# A helical minibinder against a Mesorhizobium DUF2285 protein

The target, a DUF2285 domain-containing protein from Mesorhizobium sp.: MEDEDWIDNEAPELAGVTPYDVAHFPTYVVLLMAQDKGIDWRKVARATLNIDPERQPERARRVWASHLARARWLATSGCDRLRSDLLQ

The starting binder, 84 residues long: MKIVKKLMRILRRLLPSPKFPEKPIRDFLELLSDFEDIFFDALADPDPDDPSKVRGLLRQLKPVLRRVLKRFIRIAREERRARQ

Computed backbone of the complex, before any changes:
């Protein structure tokens, strides 16, 4: 199982960009694109987060919502910090 | 196509230079455009006779996106060093 298949119950809430964010960049892209297309979050959780929303509905919702929120934060408020942290 | 433009805005905000080289950006947009229709159509309307199709497409997409991000970071670091 690849490292990107591990996903925390909640994405980071730290002000700076983390190694977790870099590792999960593909997940963030998919979440943002699926949201823009209006795709059912349950389908997104099953396919992209590998969580069965019928067996773990609360976890699926929590992981989906927190990672989508992180992705949006990176898209709006986090860009200067990503540049600083990654470029050192 | 609004989606690709939004992603490019995100990537440009994540990177250190407004003069980001255009070829890696264009290659990225072409890849996303080709993949977007196939993947997100399959995600929105899964084929019950092929339940692994979406996972397989995602398995192809993730390493490409990861490679694109790493390349962008490397290019941005090279540009920063050249300006010092």
């Amino acid at each position: 199982m690849e490292d990107e298949d591990w996903i925390d119950n909640e994405a980071p809430e730290l002000a700076g960009v983390t190694p977790y964010d870099v590792a999960h960049f593909p997940t963030y892209v998919v979440l943002l694109m699926a949201q823009d297309k209006g795709i059912d979050w349950r389908k997104v959780a099953r396919a992209t987060l590998n969580i069965d929303p019928e067996r773990q509905p609360e976890r699926a919702r929590r992981v989906w919502a927190s990672h989508l929120a992180r992705a949006r934060w990176l898209a709006t408020s986090g860009c200067d910090r990503l540049r600083s942290d990654l470029l050192q | 196509m609004k989606i690709v433009k939004k992603l490019m805005r995100i990537l440009r905000r994540l990177l250190p230079s407004p003069k980001f080289p255009e070829k890696p950006i264009r290659d990225f947009l072409e890849l996303l455009s080709d993949f977007e229709d196939i993947f997100f159509d399959a995600l929105a309307d899964p084929d019950p006779d092929d339940p692994s199709k979406v996972r397989g497409l995602l398995r192809q997409l993730k390493p490409v996106l990861r490679r694109v991000l790493k390349r962008f970071i490397r290019i941005a670091r090279e540009e920063r060093r050249a300006r010092q």

The site is mostly helical. Binder helix 1 lies against target F25, V29, M33, D36 and A75. Helix 2 covers the target's surface from V30 to V44, while helix 3 meets its P26, V29, A47 and T48.

All structures and mutation effects here are inferred by computation, not measured. Each design is compared with the parent sequence, the best so far, and every mutation is in the binder.

## Helix 3 and the end of helix 1

Q: With L65Y, would you expect a stronger or weaker binder?

A: Weaker, by prediction. Binder L65 rests on target P26 and V29, and with tyrosine no reliable complex emerges. The ring may be too bulky here.

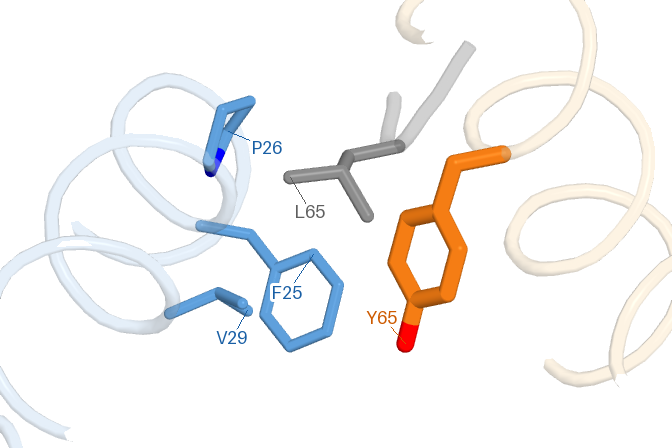
L65Y overlaid on the parent's pose, with the old side chain gray, the new one orange and target F25, P26 and V29 blue. Here and below, any dashes link polar atoms that lie close in one sampled model; the discussion ignores those that don't recur across predictions.

Q: Does predicted binding get worse or better with L65Q?

A: Worse, most likely. Again the binder cannot be placed with confidence. Glutamine is near leucine in size, but its polar amide probably suits that nonpolar patch poorly.

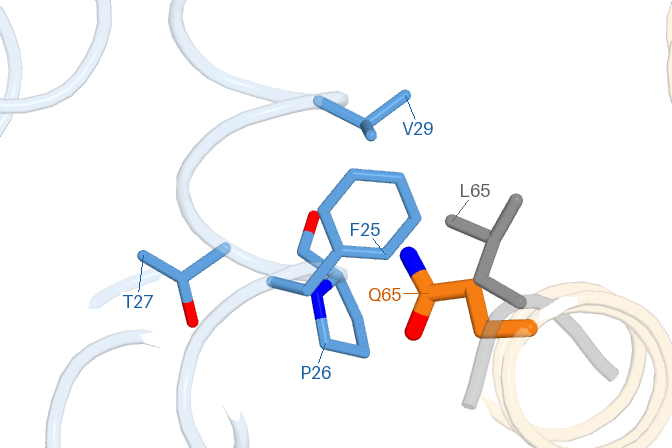
L65Q overlaid on the parent's pose, near target P26 and V29.

Q: What verdict would you give L14V?

A: Neutral; predicted binding is about flat. Binder L14 has no stable contact, whereas valine touches target C79 and R83 and makes a backbone hydrogen bond to R83. New contacts need not bring a gain.

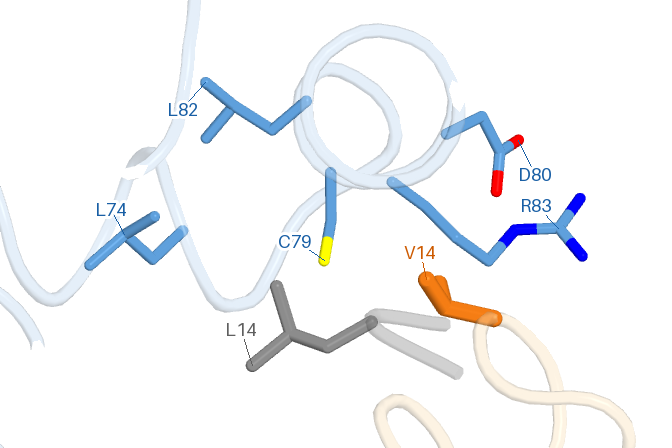
L14V beside target C79 and R83.

Q: Is A76E predicted to enhance affinity, reduce it or leave it alone?

A: Leave it about the same. Neither side chain engages the target, although binder R13 gains a salt bridge to target D80 and binder R55 a hydrogen bond to target N50.

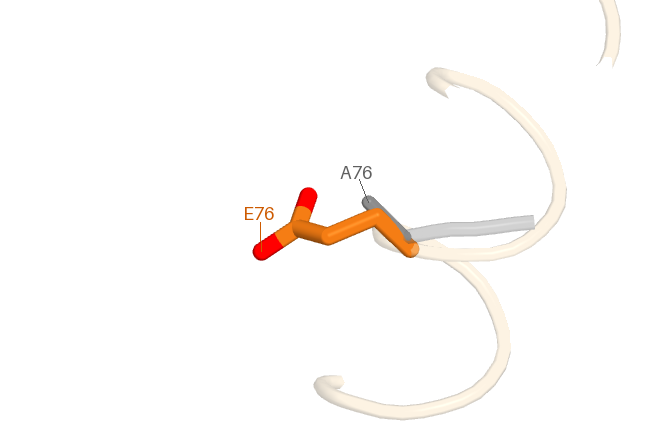
A76E, with no target residue close enough to draw.

## Helices 2 and 3

Q: Would E36Q + F39L + L65Q make a stronger or weaker binder in the model?

A: Weaker, with no dependable pose. In the parent, binder E36 pairs with target K37 and binder F39 touches target V30. L65Q alone already unsettles the complex, so we learn little about the other two.

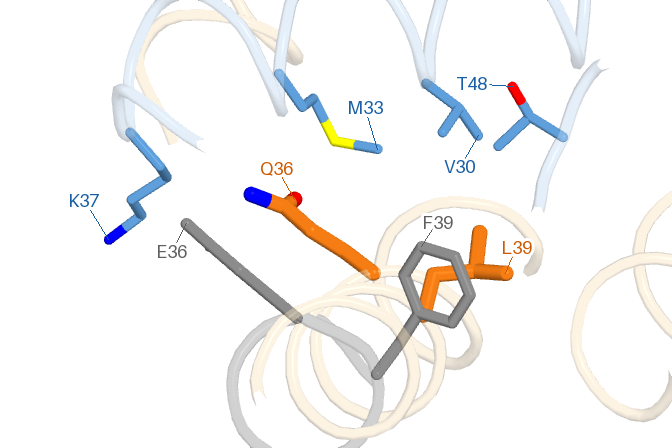
E36Q + F39L near target V30, M33 and K37.

Q: Is binding expected to get worse or better with L43D?

A: Worse, and no trustworthy pose is found. Binder L43 nestles against target I39 and V44, where burying a charge is probably costly.

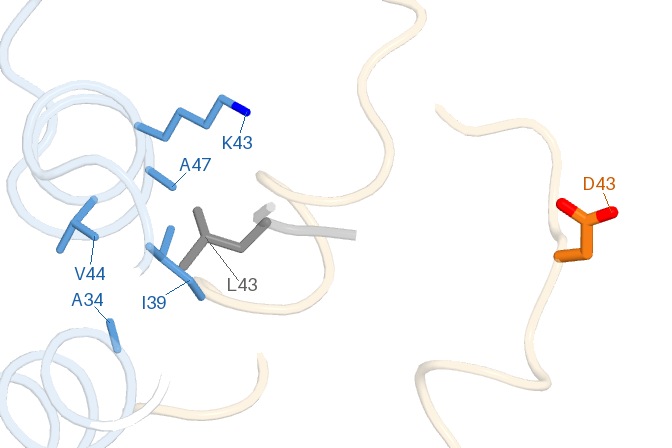
L43D overlaid on the parent's pose, by target I39 and V44.

Q: What is your verdict on A76V?

A: Favourable; predicted binding goes up, and this becomes the parent sequence. Like alanine and glutamate, valine makes no lasting target contact, so the effect seems indirect. Binder D37 and D41 now pair with target K37, while binder K6 and E36 lose their salt bridges and binder F39 leaves target V30.

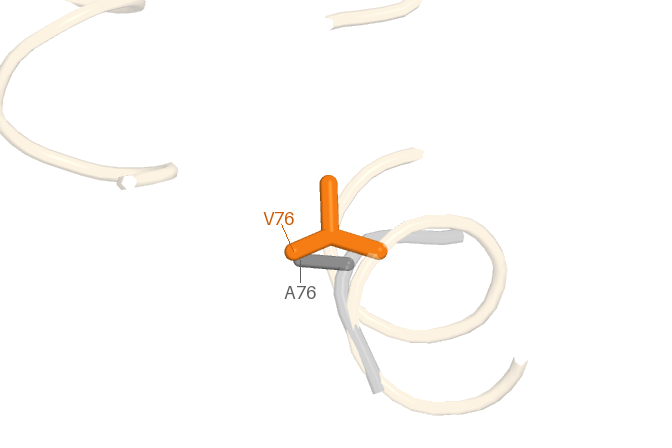
A76V, with no target residue within drawing range.

## Helix 1, the loop after helix 2 and the central patch

Q: How would you categorise the predicted effect of I10F + E36D + L61I?

A: Affinity-reducing. Binder residue 10 trades target F25, L74 and A75 for C79, and the pose shifts. The new aspartate pairs with target K37, while binder residue 61 loses a faint contact with target V30. No single mutation can be blamed.

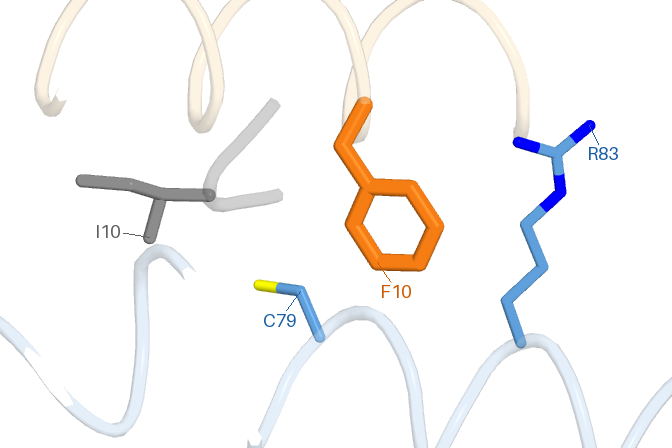
I10F near target C79 and R83.

Q: With P46D, would you expect a stronger or weaker binder?

A: Much weaker, by prediction. Binder P46 has no regular contact in this parent, and aspartate only grazes target K43. Binder D41 loses target K37, and binder A44 loses target I39. Perhaps proline's rigid ring holds the loop in shape.

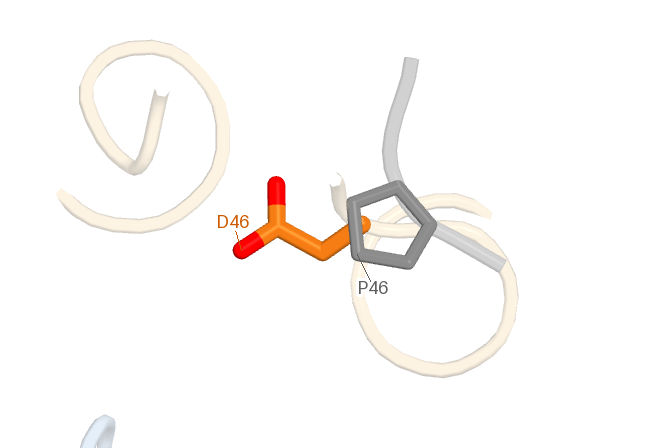
P46D, with no target residue near enough to show.

Q: Does predicted binding get worse or better with R13I?

A: Far worse. Binder R13 hydrogen-bonds to the backbone of target W73, L74 and T76. Isoleucine's side chain cannot do that and merely brushes target A75 and T76. The pose moves, suggesting that arginine anchors helix 1.

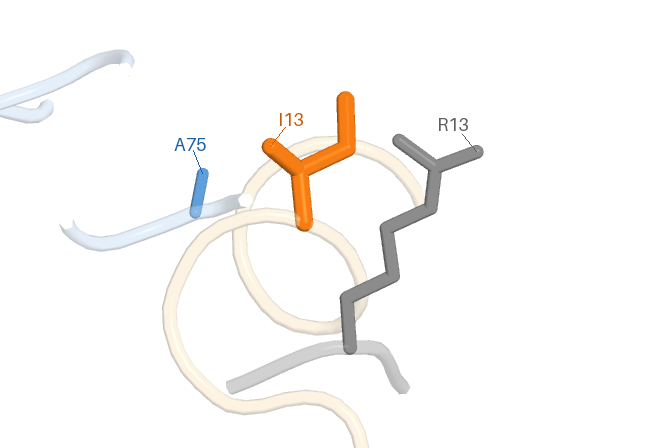
R13I beside target A75.

Q: What verdict would you give R9K + L65M + L69F?

A: Unfavourable; predicted binding goes down. Binder residue 9 loses target A75, methionine keeps target P26 and V29, and phenylalanine adds target V17 to V22 and F25. The pose shifts, taking binder I10 off target F25 and L74. The three effects cannot be separated.

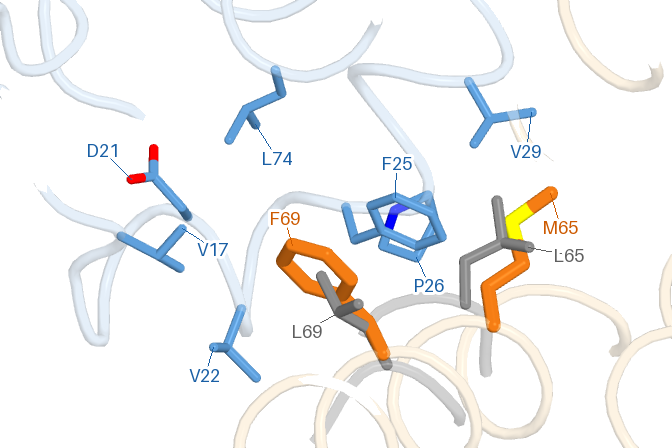
L65M + L69F near target V17, V22, F25, P26 and V29.

## Helix 2

Q: Categorise the expected effect of P16E + D37E + F40E on affinity.

A: Strongly affinity-reducing, with no credible pose. Binder P16 has no steady contact, and binder D37 pairs with target K37. Binder F40 spans target V30, M33, A34, K37 and I39, so a charge there is the chief suspect, though it is not tested alone.

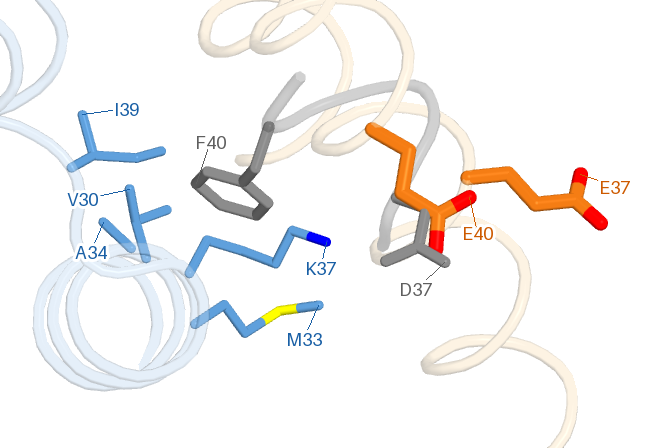
D37E + F40E overlaid on the parent's pose, by target M33, K37 and I39.

Q: Would A44W give a stronger or weaker binder in the model?

A: Weaker. Tryptophan keeps the contact with target I39 and adds V44, but alanine's backbone hydrogen bond to target K43 disappears. The large ring may push the backbones out of alignment.

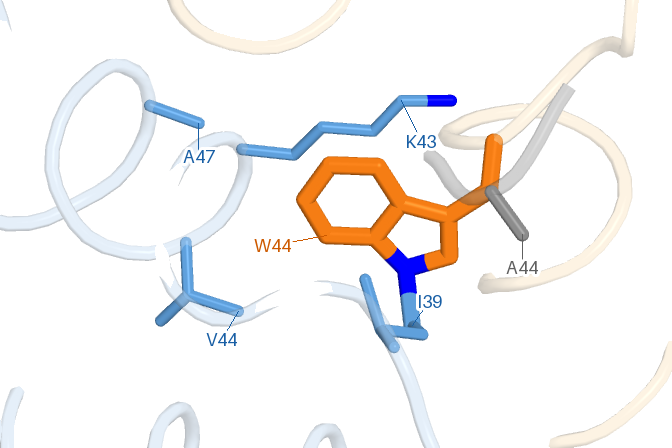
A44W among target I39, K43 and V44.

## Across the three helices

Q: Is binding expected to get worse or better with V4S + R66Q + F72Y?

A: Far better, and all three pass into the parent sequence. Binder residue 66 exchanges a salt bridge with target D3 for a hydrogen bond to the backbone of target V22, still touching P26. Binder residues 4 and 72 make no steady target contact before or after. The pose shifts, and binder K6 regains target D36. The credit belongs to the set.

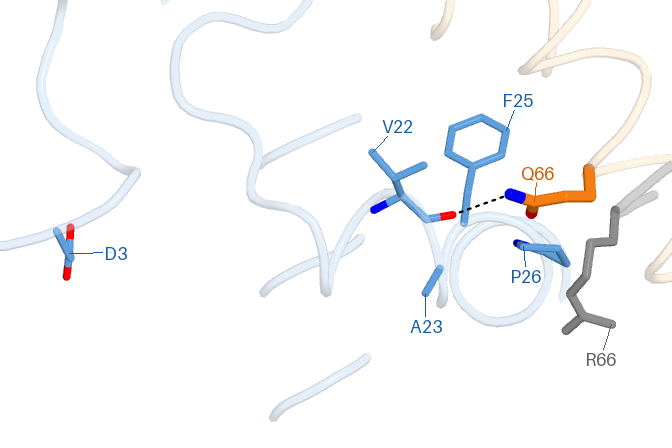
R66Q with target D3, V22 and P26.

Q: What is your verdict on M1I + L43K + L65A?

A: Very unfavourable; predicted binding drops sharply and no confident placement remains. Binder M1 only skims target M33, but both leucines cover nonpolar patches. A charge against target I39 and V44, or a gap over P26 and V29, could each be responsible.

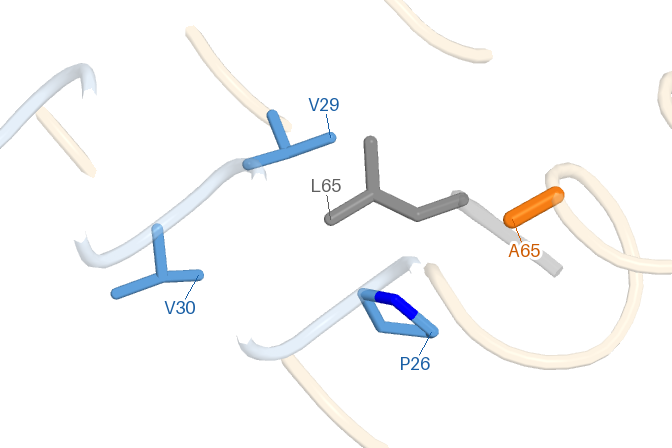
L65A overlaid on the parent's pose, near target P26 and V29.

Q: How would you categorise the predicted effect of L69W?

A: Strongly affinity-reducing. Tryptophan keeps target V22 and F25 and reaches L82, but the binder shifts: its I3, K6 and L7 lose target V29, D36 and F25 respectively. As in the design with phenylalanine here, a larger ring may disturb helix 1.

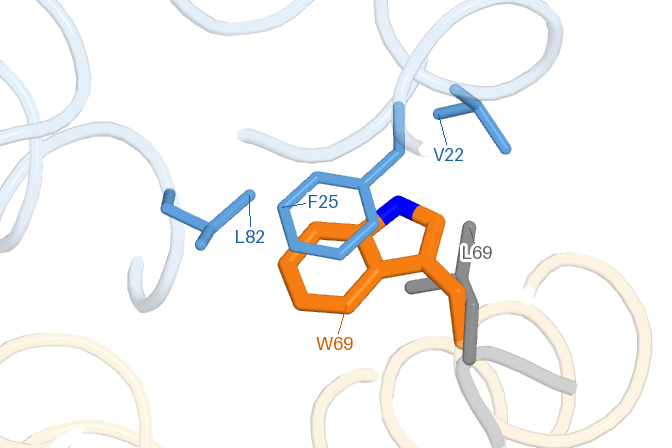
L69W against target V22, F25 and L82.

Q: With K6R + S17Q + L32M, would you expect a stronger or weaker binder?

A: Weaker, by prediction. Arginine keeps the salt bridge to target D36 but approaches the like charge of target K37. Glutamine just reaches target R83, and binder residue 32 stays out of contact. Binder I3 and L7 lose nonpolar packing, though we cannot say which mutation causes this.

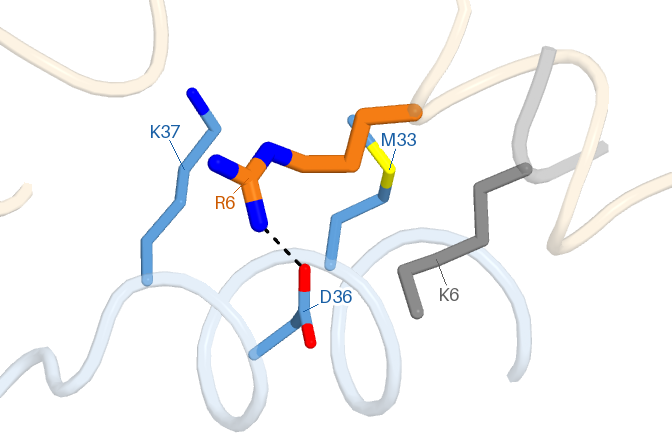
K6R near target M33, D36 and K37.

Q: Does predicted binding get worse or better with I38L?

A: Worse. Neither side chain holds a target contact, yet the pose moves, with binder I3 leaving target V29 and M33 and binder L7 leaving F25. Direct contacts do not explain this; the binder's internal packing might.

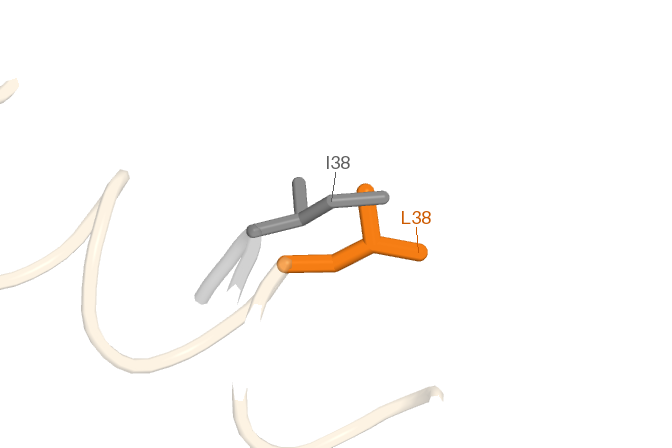
I38L, with no target residue close enough to appear.

## What this target wants

The best design carries V4S + R66Q + F72Y + A76V: MKISKKLMRILRRLLPSPKFPEKPIRDFLELLSDFEDIFFDALADPDPDDPSKVRGLLRQLKPVLQRVLKRYIRIVREERRARQ

Its interface is confidently modelled, and it is predicted to bind far better than the start.

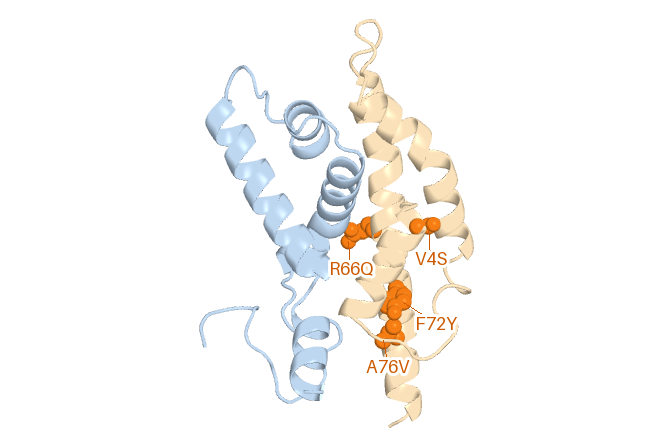
The final complex, with the target pale blue, the binder pale orange and the mutated side chains as orange spheres.

The predictions favor a nonpolar core: binder F40 over target V30, M33 and I39, binder L43 on target I39 and V44, and binder L65 on target P26 and V29. Binder L7, I10 and L69 gather around target F25.

Around that core, they favor arginine at binder position 13 to reach the target backbone, lysine at 6 facing target D36, a small residue at 44 and proline at 46. Glutamine at 66 is favored in company with S4 and Y72, and V76 and I38 are worth keeping despite lying outside the contact surface.

They argue against charge at binder positions 43 and probably 40, tyrosine or glutamine at 65, and tryptophan at 44 or 69, where extra contacts come with lost ones and weaker predicted binding.